The target was a DUF503 domain-containing protein from Lactobacillales.

Target sequence: MILLGLEITFTFASDSLKDKRRILQSMMKKVSAKYGVSVAETGDQDVINQAILGMGIVSNSYGFAEKMLNQAVDFCEANYPIEVIQQDWYE

Starting nanobody, numbered sequentially along its chain: QLQLVESGGGLVQAGGSMRLSCAASGFIDNYVMGWHRQAPGKQRELVAKIFLKFTSYDDSVKGRFTISRDNTKNTVYLQMNSLKVEDTAVYYCAATDADDYDDKYYWGQGTQVTVSS

Computed backbone of the complex, before any changes:
């Protein structure tokens, strides 16, 4: 059994926690639905211009799990005005 | 069904400026709006995105292009400054609903931007 996790740290120009929560709700909802991952905000909840999202997937293939998590990150960068500055993998 | 119509393209000399407009057929408040471009023989590439107050840009246009929106007019803009010949492309407005699960993109028909040296 492969249990693979990925935390992404990203920035965005914001002066409002309300707007941050709005973009995070949209991102988490779509990422979970599209890539079959568990997703949550795992840090920086009180930081206005930065967020940490944790994602996890269970699979019988490391290659598939890694691909899905990488595609989830690519989706976020492609579809939202964010900049990923750090990625941390967990096995 | 959201419809998008681009305007403002044309011929401009290198170093010049141009503003593109994208008029939407409905409210755009809940959409991630963007501009993409496609040069002849190349794949369509992302130029800029806007959602709420957040903006992001492709590295090739940072500092030269500015995306903005006016929700009261259901319109998105792309201000292009310091234009280069390599900016020559068809520019497309794009929208995706922030709450919709199916990732449907709405596209305009595009507007030609030609930068001459």
């Amino acid at each position: 059994m492969i249990l693979l996790g990925l935390e992404i740290t990203f920035t965005f120009a914001s002066d409002s926690l309300k707007d941050k929560r709005r973009i995070l709700q949209s991102m988490m909802k779509k990422v979970s639905a599209k890539y079959g991952v568990s997703v949550a905000e795992t840090g920086d909840q009180d930081v206005i211009n930065q967020a940490i999202l944790g994602m996890g997937i269970v699979s019988n293939s490391y290659g598939f799990a890694e691909k899905m998590l990488n595609q989830a990150v690519d989706f976020c960068e492609a579809n939202y005005p964010i900049e990923v500055i750090q990625q941390d993998w967990y096995e | 069904q959201l419809q998008l119509v681009e305007s403002g393209g044309g011929l401009v000399q290198a170093g010049g400026s141009m503003r593109l407009s994208c008029a939407a057929s409905g409210f755009i408040d809940n959409y991630v709006m963007g501009w993409h471009r496609q040069a002849p023989g190349k794949q369509r590439e992302l130029v800029a995105k806007i959602f709420l107050k957040f903006t992001s840009y492709d590295d090739s246009v940072k500092g030269r292009f500015t995306i903005s929106r006016d929700n009261t007019k259901n319109t998105v803009y792309l201000q292009m400054n310091s234009l280069k010949v390599e900016d020559t492309a068809v520019y497309y407005c794009a929208a995706t609903d922030a709450d919709d699960y199916d990732d449907k993109y709405y596209w305009g028909q595009g507007t030609q931007v030609t930068v001459s040296s």

All structures and changes in binding described here were predicted by computer, and none was measured.

With the starting nanobody as the parent, K49S/F54Y lowered predicted affinity for the target. In the parent's CDR2, K49 had hydrogen-bonded to the backbone of target E77 and lain along A78 to P81, while F54 had sat among target F12, A13, S14, D19, K20, I23 and P81. The variant could not be placed reliably on the target, so its contacts were unknown and neither mutation could be blamed alone.

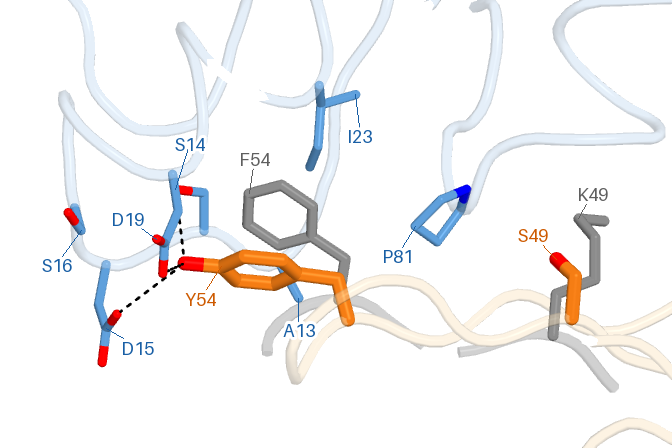
F54Y and K49S are shown with target S14, D19, I23 and P81, with old side chains in gray, new ones in orange and target residues in blue. The close-ups each come from a single predicted structure, whose polar contacts are dashed; a bond that most other predictions lack is treated as absent in the text.

Carrying F54V/Y101T, the modelled complex appeared far more stable than the parent's, and this variant became the new parent. Valine kept contact with target F12, S14, I23 and P81 while giving up A13, D19 and K20, which suggested that a compact side chain could cover the nonpolar residues without crowding their charged neighbours. In CDR3, threonine rested against target K29 and A33 as tyrosine had. Binder K62 also gained a salt bridge to target E83. Either mutation could have driven the improvement.

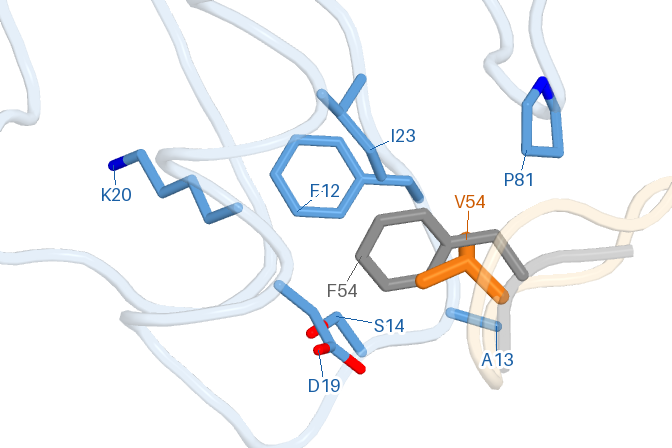
F54V is shown among target F12, S14, D19, K20, I23 and P81.

The F51L/Y105F variant's predicted engagement with the target faded sharply. Leucine at binder position 51 still met target I23 and P81 but exchanged R22 for Y80. Phenylalanine at 105 stayed against target N79 but, lacking the hydroxyl, lost the hydrogen bond to it. Binder V32 also came away from target Y80, and binder K49 from A78 and N79, so the cost may have been spread along this stretch of the target.

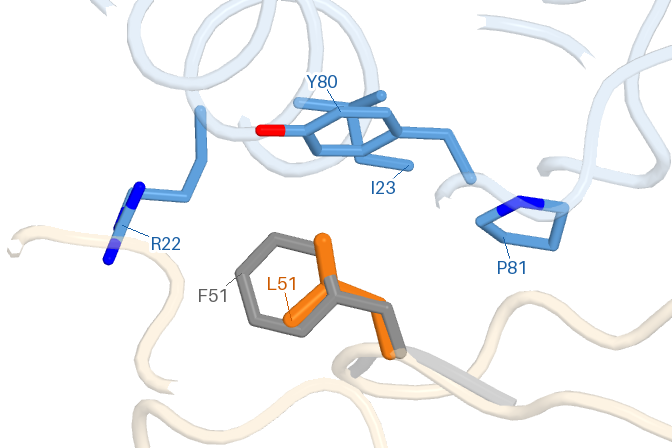
F51L is shown with target R22, I23, Y80 and P81.

K53R/V54Y greatly weakened the predicted interaction. Binder K53 had only grazed target A13 and D19, whereas V54 had been seated against F12, S14, I23 and P81. No dependable binding geometry emerged for the variant. This had now happened with both variants bearing tyrosine at 54, suggesting that the site had too little room for it, although tyrosine was never tested alone.

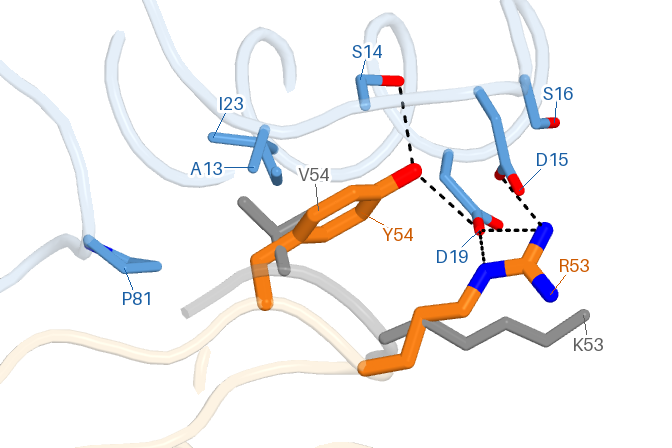
V54Y and K53R are shown near target A13, S14, D15, D19 and P81.

Relative to the parent, S56Y/T96L raised predicted affinity, and both mutations were carried forward. Tyrosine extended the serine's contact with target P81 to I82. Leucine settled against target K30 and N79, which threonine had scarcely reached. Both larger side chains plausibly filled unused space. Binder D100 gained a salt bridge and D102 a backbone hydrogen bond to target K30. Binder K49 traded its packing against target A78 and N79 for a hydrogen bond to the A78 backbone, and binder N30 lost its bond to target R22.

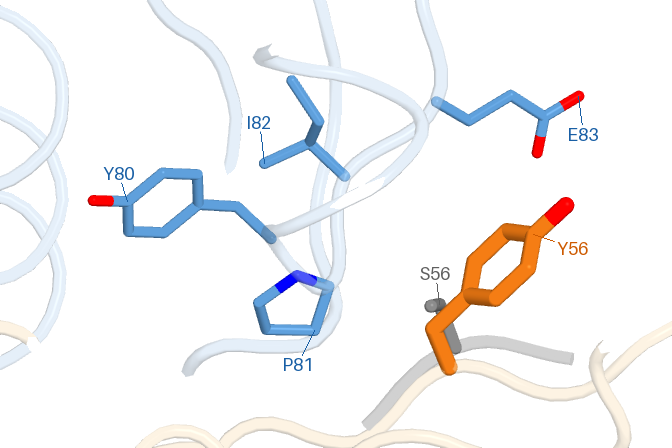
S56Y is shown beside target Y80, P81, I82 and E83.

With N30S/Y105P, the modelled complex appeared less stable than the parent's. Serine in CDR1, like the asparagine before it, only brushed target R22. Proline at 105 made no lasting contact, giving up both the tyrosine's hydrogen bond and its packing at target N79, and binder V54 slipped off target F12. The loss at N79 seemed the likelier cause, perhaps compounded by proline's restriction of the CDR3 backbone.

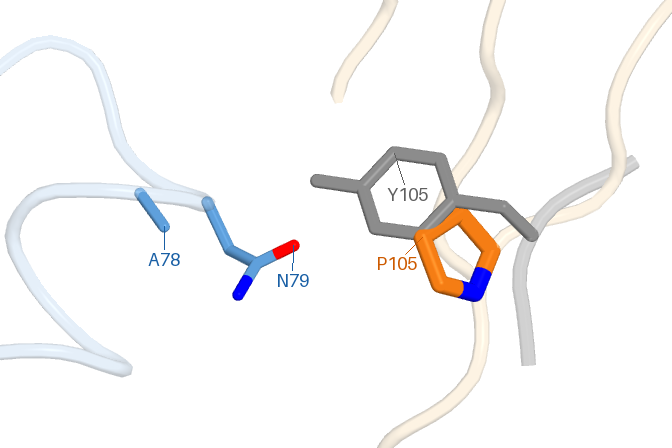
Y105P is shown with target A78 and N79.

Predicted engagement faded for the D100F/D102G variant. Both binder positions kept their backbone hydrogen bonds to target K30, which needed no particular side chain, but phenylalanine could not replace the salt bridge from D100 to that lysine. Removing negative charge from a loop facing a lysine-rich helix probably hurt, and glycine may also have loosened the loop.

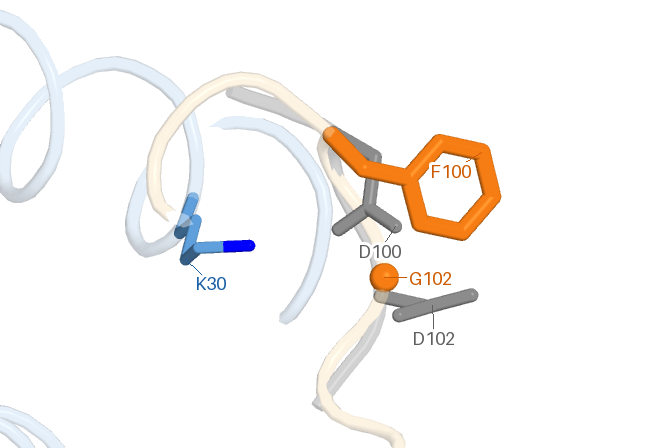
D100F and D102G are shown with target K30.

The A98D/Y105W pair weakened the computed interaction by a wide margin. Tryptophan preserved the hydrogen bond and packing at target N79. Aspartate hydrogen-bonded to target S26, where alanine had done so through its backbone, but the surroundings rearranged. Binder F51 shifted from target R22 to S26 and Y80, binder L96 left target K30, and binder D99 lost its salt bridge to R22. A larger, charged residue at 98 may have disturbed the loop's close fit to the helix.

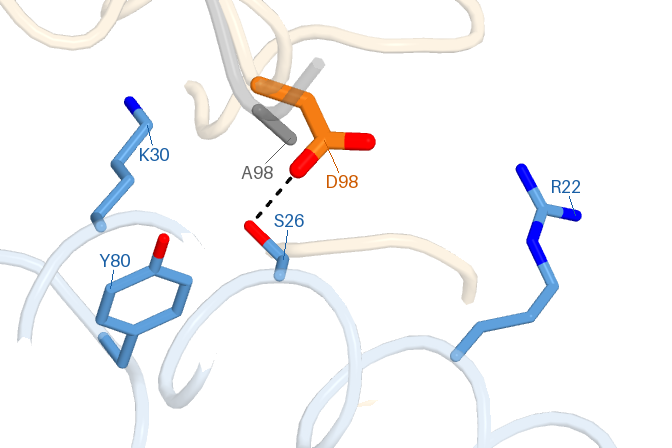
A98D is shown among target R22, S26, K30 and Y80.

Against the parent, L52V/V54N lowered predicted affinity steeply. Valine at 52 retained the leucine's contacts with target D19 and R22. Asparagine at 54 stayed in its site and added hydrogen bonds to the backbone of target A13, S14 and P81, though these may not have repaid the cost of stripping water from an amide. Target R22 regained binder N30 but lost F51 and the D99 salt bridge, and binder Y56 lost target I82.

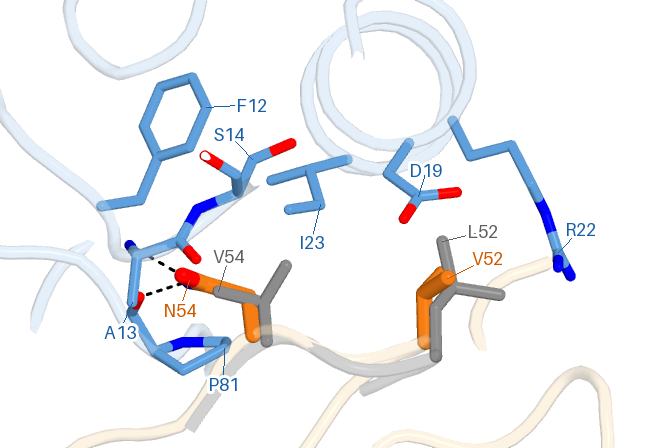
V54N and L52V are shown with target A13, S14, D19, R22 and P81.

Carrying N30D/V54L, the modelled complex appeared far less stable than the parent's. Aspartate turned a marginal contact with target R22 into a salt bridge, and leucine touched the same target residues as valine. The only contact lost was between binder Y56 and target I82, so the contacts explained little of the drop. One possibility was that the longer leucine nudged CDR2 outward.

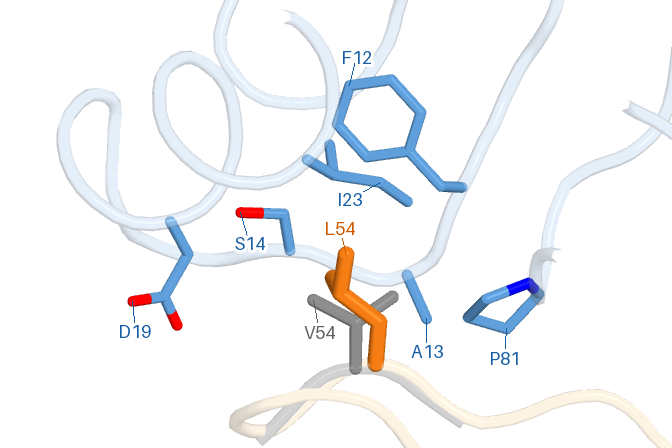
V54L is shown among target F12, A13, S14, I23 and P81.

The T101Y/D103E variant's predicted engagement remained about steady, and the parent was retained. Tyrosine lay against target K29 and A33 just as threonine had. Glutamate preserved the aspartate's salt bridge to target K34 and contact with F75, and added a hydrogen bond to N79, while binder D100 lost its salt bridge to target K30. Restoring tyrosine at no net cost hinted that F54V had driven the earlier large gain, although D103E could have masked a penalty.

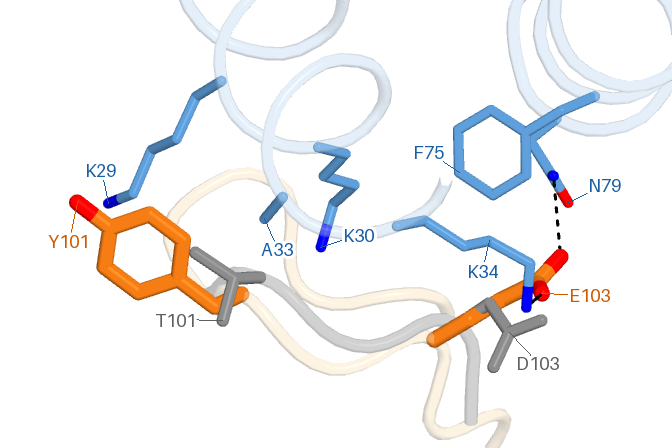
D103E and T101Y are shown with target K29, A33, K34, F75 and N79.

T55A/D102E strengthened the predicted interaction, and this variant became the parent. Alanine, like threonine, only skimmed target A13 and P81. Glutamate at 102 lost the backbone hydrogen bond to target K30 and found no consistent partner. Target K30 switched its salt bridge from binder D100 to D103 and lost contact with binder L96, while binder N30 recovered its hydrogen bond to target R22. These exchanges did not clearly explain the gain, which may have come from how the loops settled.

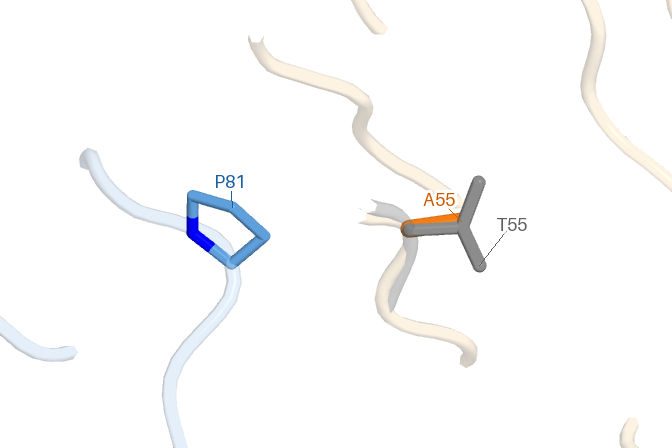
T55A is shown beside target P81.

With the new parent as the baseline, A98M/Y105R greatly lowered predicted affinity. Methionine kept the backbone hydrogen bond to target S26 and added packing against I23, S26 and Y80. Arginine still hydrogen-bonded to target N79 but lost the ring's packing, and brought positive charge toward a lysine-rich surface. Binder V32 lost target Y80, and binder D103 lost its bridge to K30. Methionine's added contacts may have reflected crowding more than fit.

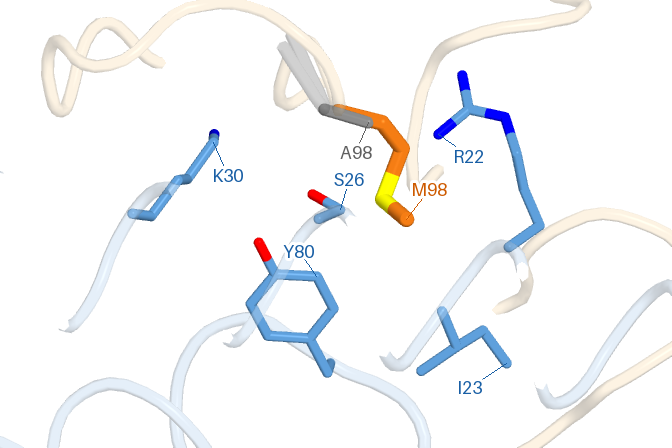
A98M is shown among target I23, S26, K30 and Y80.

The modelled complex bearing V32I/A98T appeared much less stable than the parent's. Isoleucine added target N79 to the valine's contact with Y80, threonine kept the backbone hydrogen bond to target S26, and binder D103 gained packing against target K34. Nothing in these contacts accounted for the decline. Every replacement of A98 had been larger and had accompanied a steep drop, which suggested a tight space, though each came with a second mutation.

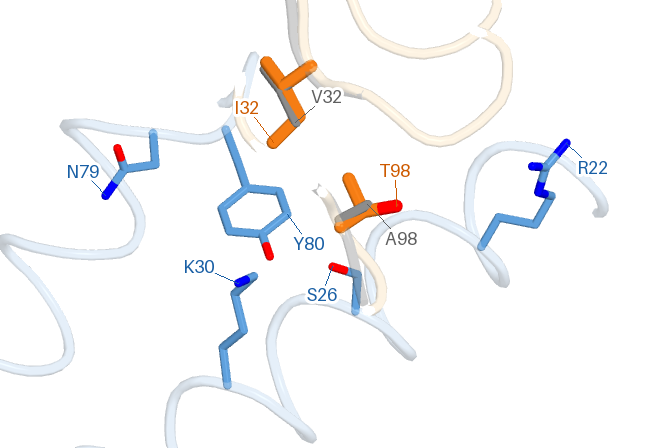
A98T and V32I are shown with target S26, K30, N79 and Y80.

The V54I/Y56V variant's predicted engagement fell away sharply. Isoleucine kept the contacts of V54 and also reached target D19, as the original phenylalanine had. Valine at 56 still touched target P81 but fell short of I82. Extra nonpolar bulk beside the charged D19 and the loss of tyrosine's broad surface were both plausible costs.

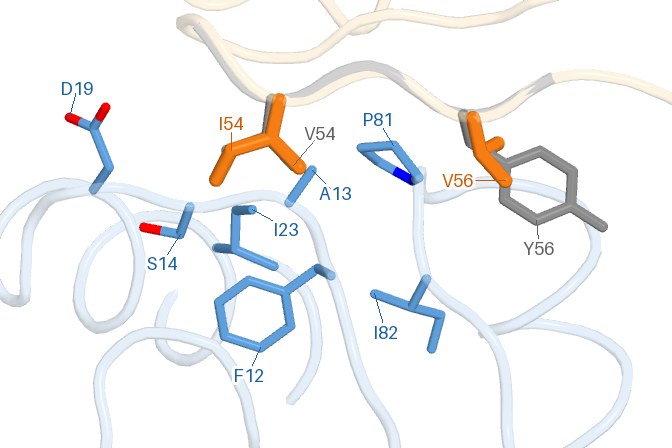
V54I and Y56V are shown with target F12, D19, I23, P81 and I82.

The effect of L52E/L96T was a much weaker predicted interaction. Glutamate stayed against target D19 and R22 and formed a salt bridge with the arginine, but this put its negative charge next to that of D19, a conflict the neutral leucine had avoided. Threonine at 96 reduced the leucine's packing against target N79 to a glancing touch. Charge repulsion and lost packing may both have contributed.

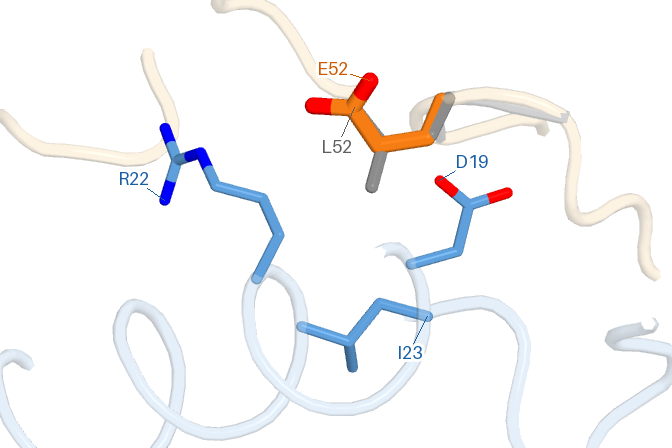
L52E is shown with target D19, R22 and I23.

Compared with the parent, L52Y/V54I lowered predicted affinity. Tyrosine met target R22 but no longer D19, while isoleucine again extended to D19. Target R22 lost its hydrogen bond with binder N30 and its salt bridge with binder D99, suggesting that the ring had displaced it. Target K30 gained a backbone hydrogen bond from binder E102 but lost its bridge to D103.

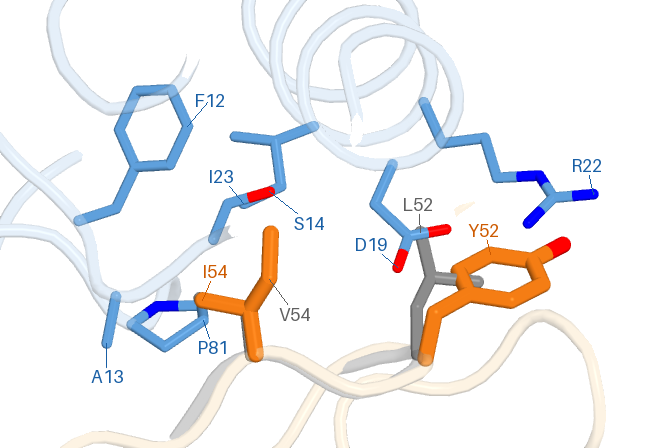
V54I and L52Y are shown with target F12, D19, R22, I23 and P81.

The best design was therefore F54V/T55A/S56Y/T96L/Y101T/D102E, which had a confidently modelled interface and was predicted to bind far better than the starting nanobody.

Final sequence: QLQLVESGGGLVQAGGSMRLSCAASGFIDNYVMGWHRQAPGKQRELVAKIFLKVAYYDDSVKGRFTISRDNTKNTVYLQMNSLKVEDTAVYYCAALDADDTEDKYYWGQGTQVTVSS

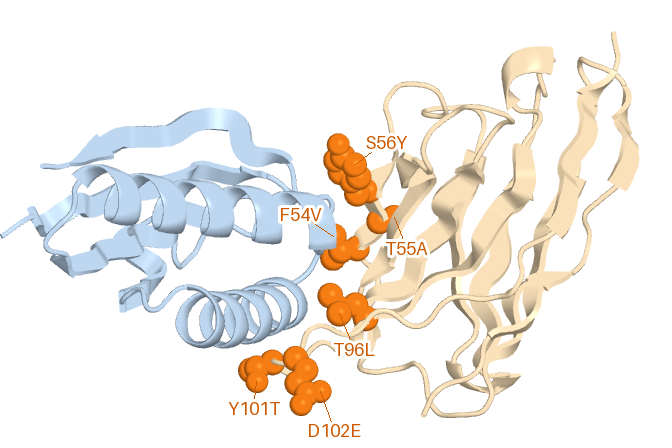
The final complex is shown with the target in pale blue, the binder in pale orange and the side chains that differ from the start as orange spheres.

The predictions favored a closely fitted, largely nonpolar CDR2 surface over target F12, I23 and P81. Binder position 54 did best as valine, and variants with larger or more polar residues there all fared worse. Around it, the preferred binder residues were aromatic F51 against target R22, I23 and P81, neutral L52 across the D19 and R22 pair, and Y56 reaching P81 and I82. Binder K49 hydrogen-bonded to the target backbone at E77, A78 and Y80, while in CDR1, V32 met target Y80 and N30 bonded to R22.

In CDR3, the predictions favored an acidic loop lying close along the target's basic helix. Binder D99 paired with target R22 and binder D103 with K30 and K34, while the backbone of binder residues 97 to 100 bonded to target S26, K29 and K30. A small alanine suited position 98, leucine at 96 and tyrosine at 105 covered target N79, and position 101 seemed to accept threonine or tyrosine.

Since all mutations were tested in pairs, these preferences remained inferences. They argued against adding bulk at binder 54 or 98, placing an acid beside target D19, stripping negative charge from CDR3 and replacing binder Y105. New hydrogen bonds or salt bridges were not enough by themselves to improve predicted binding, as several of the steepest declines came with them.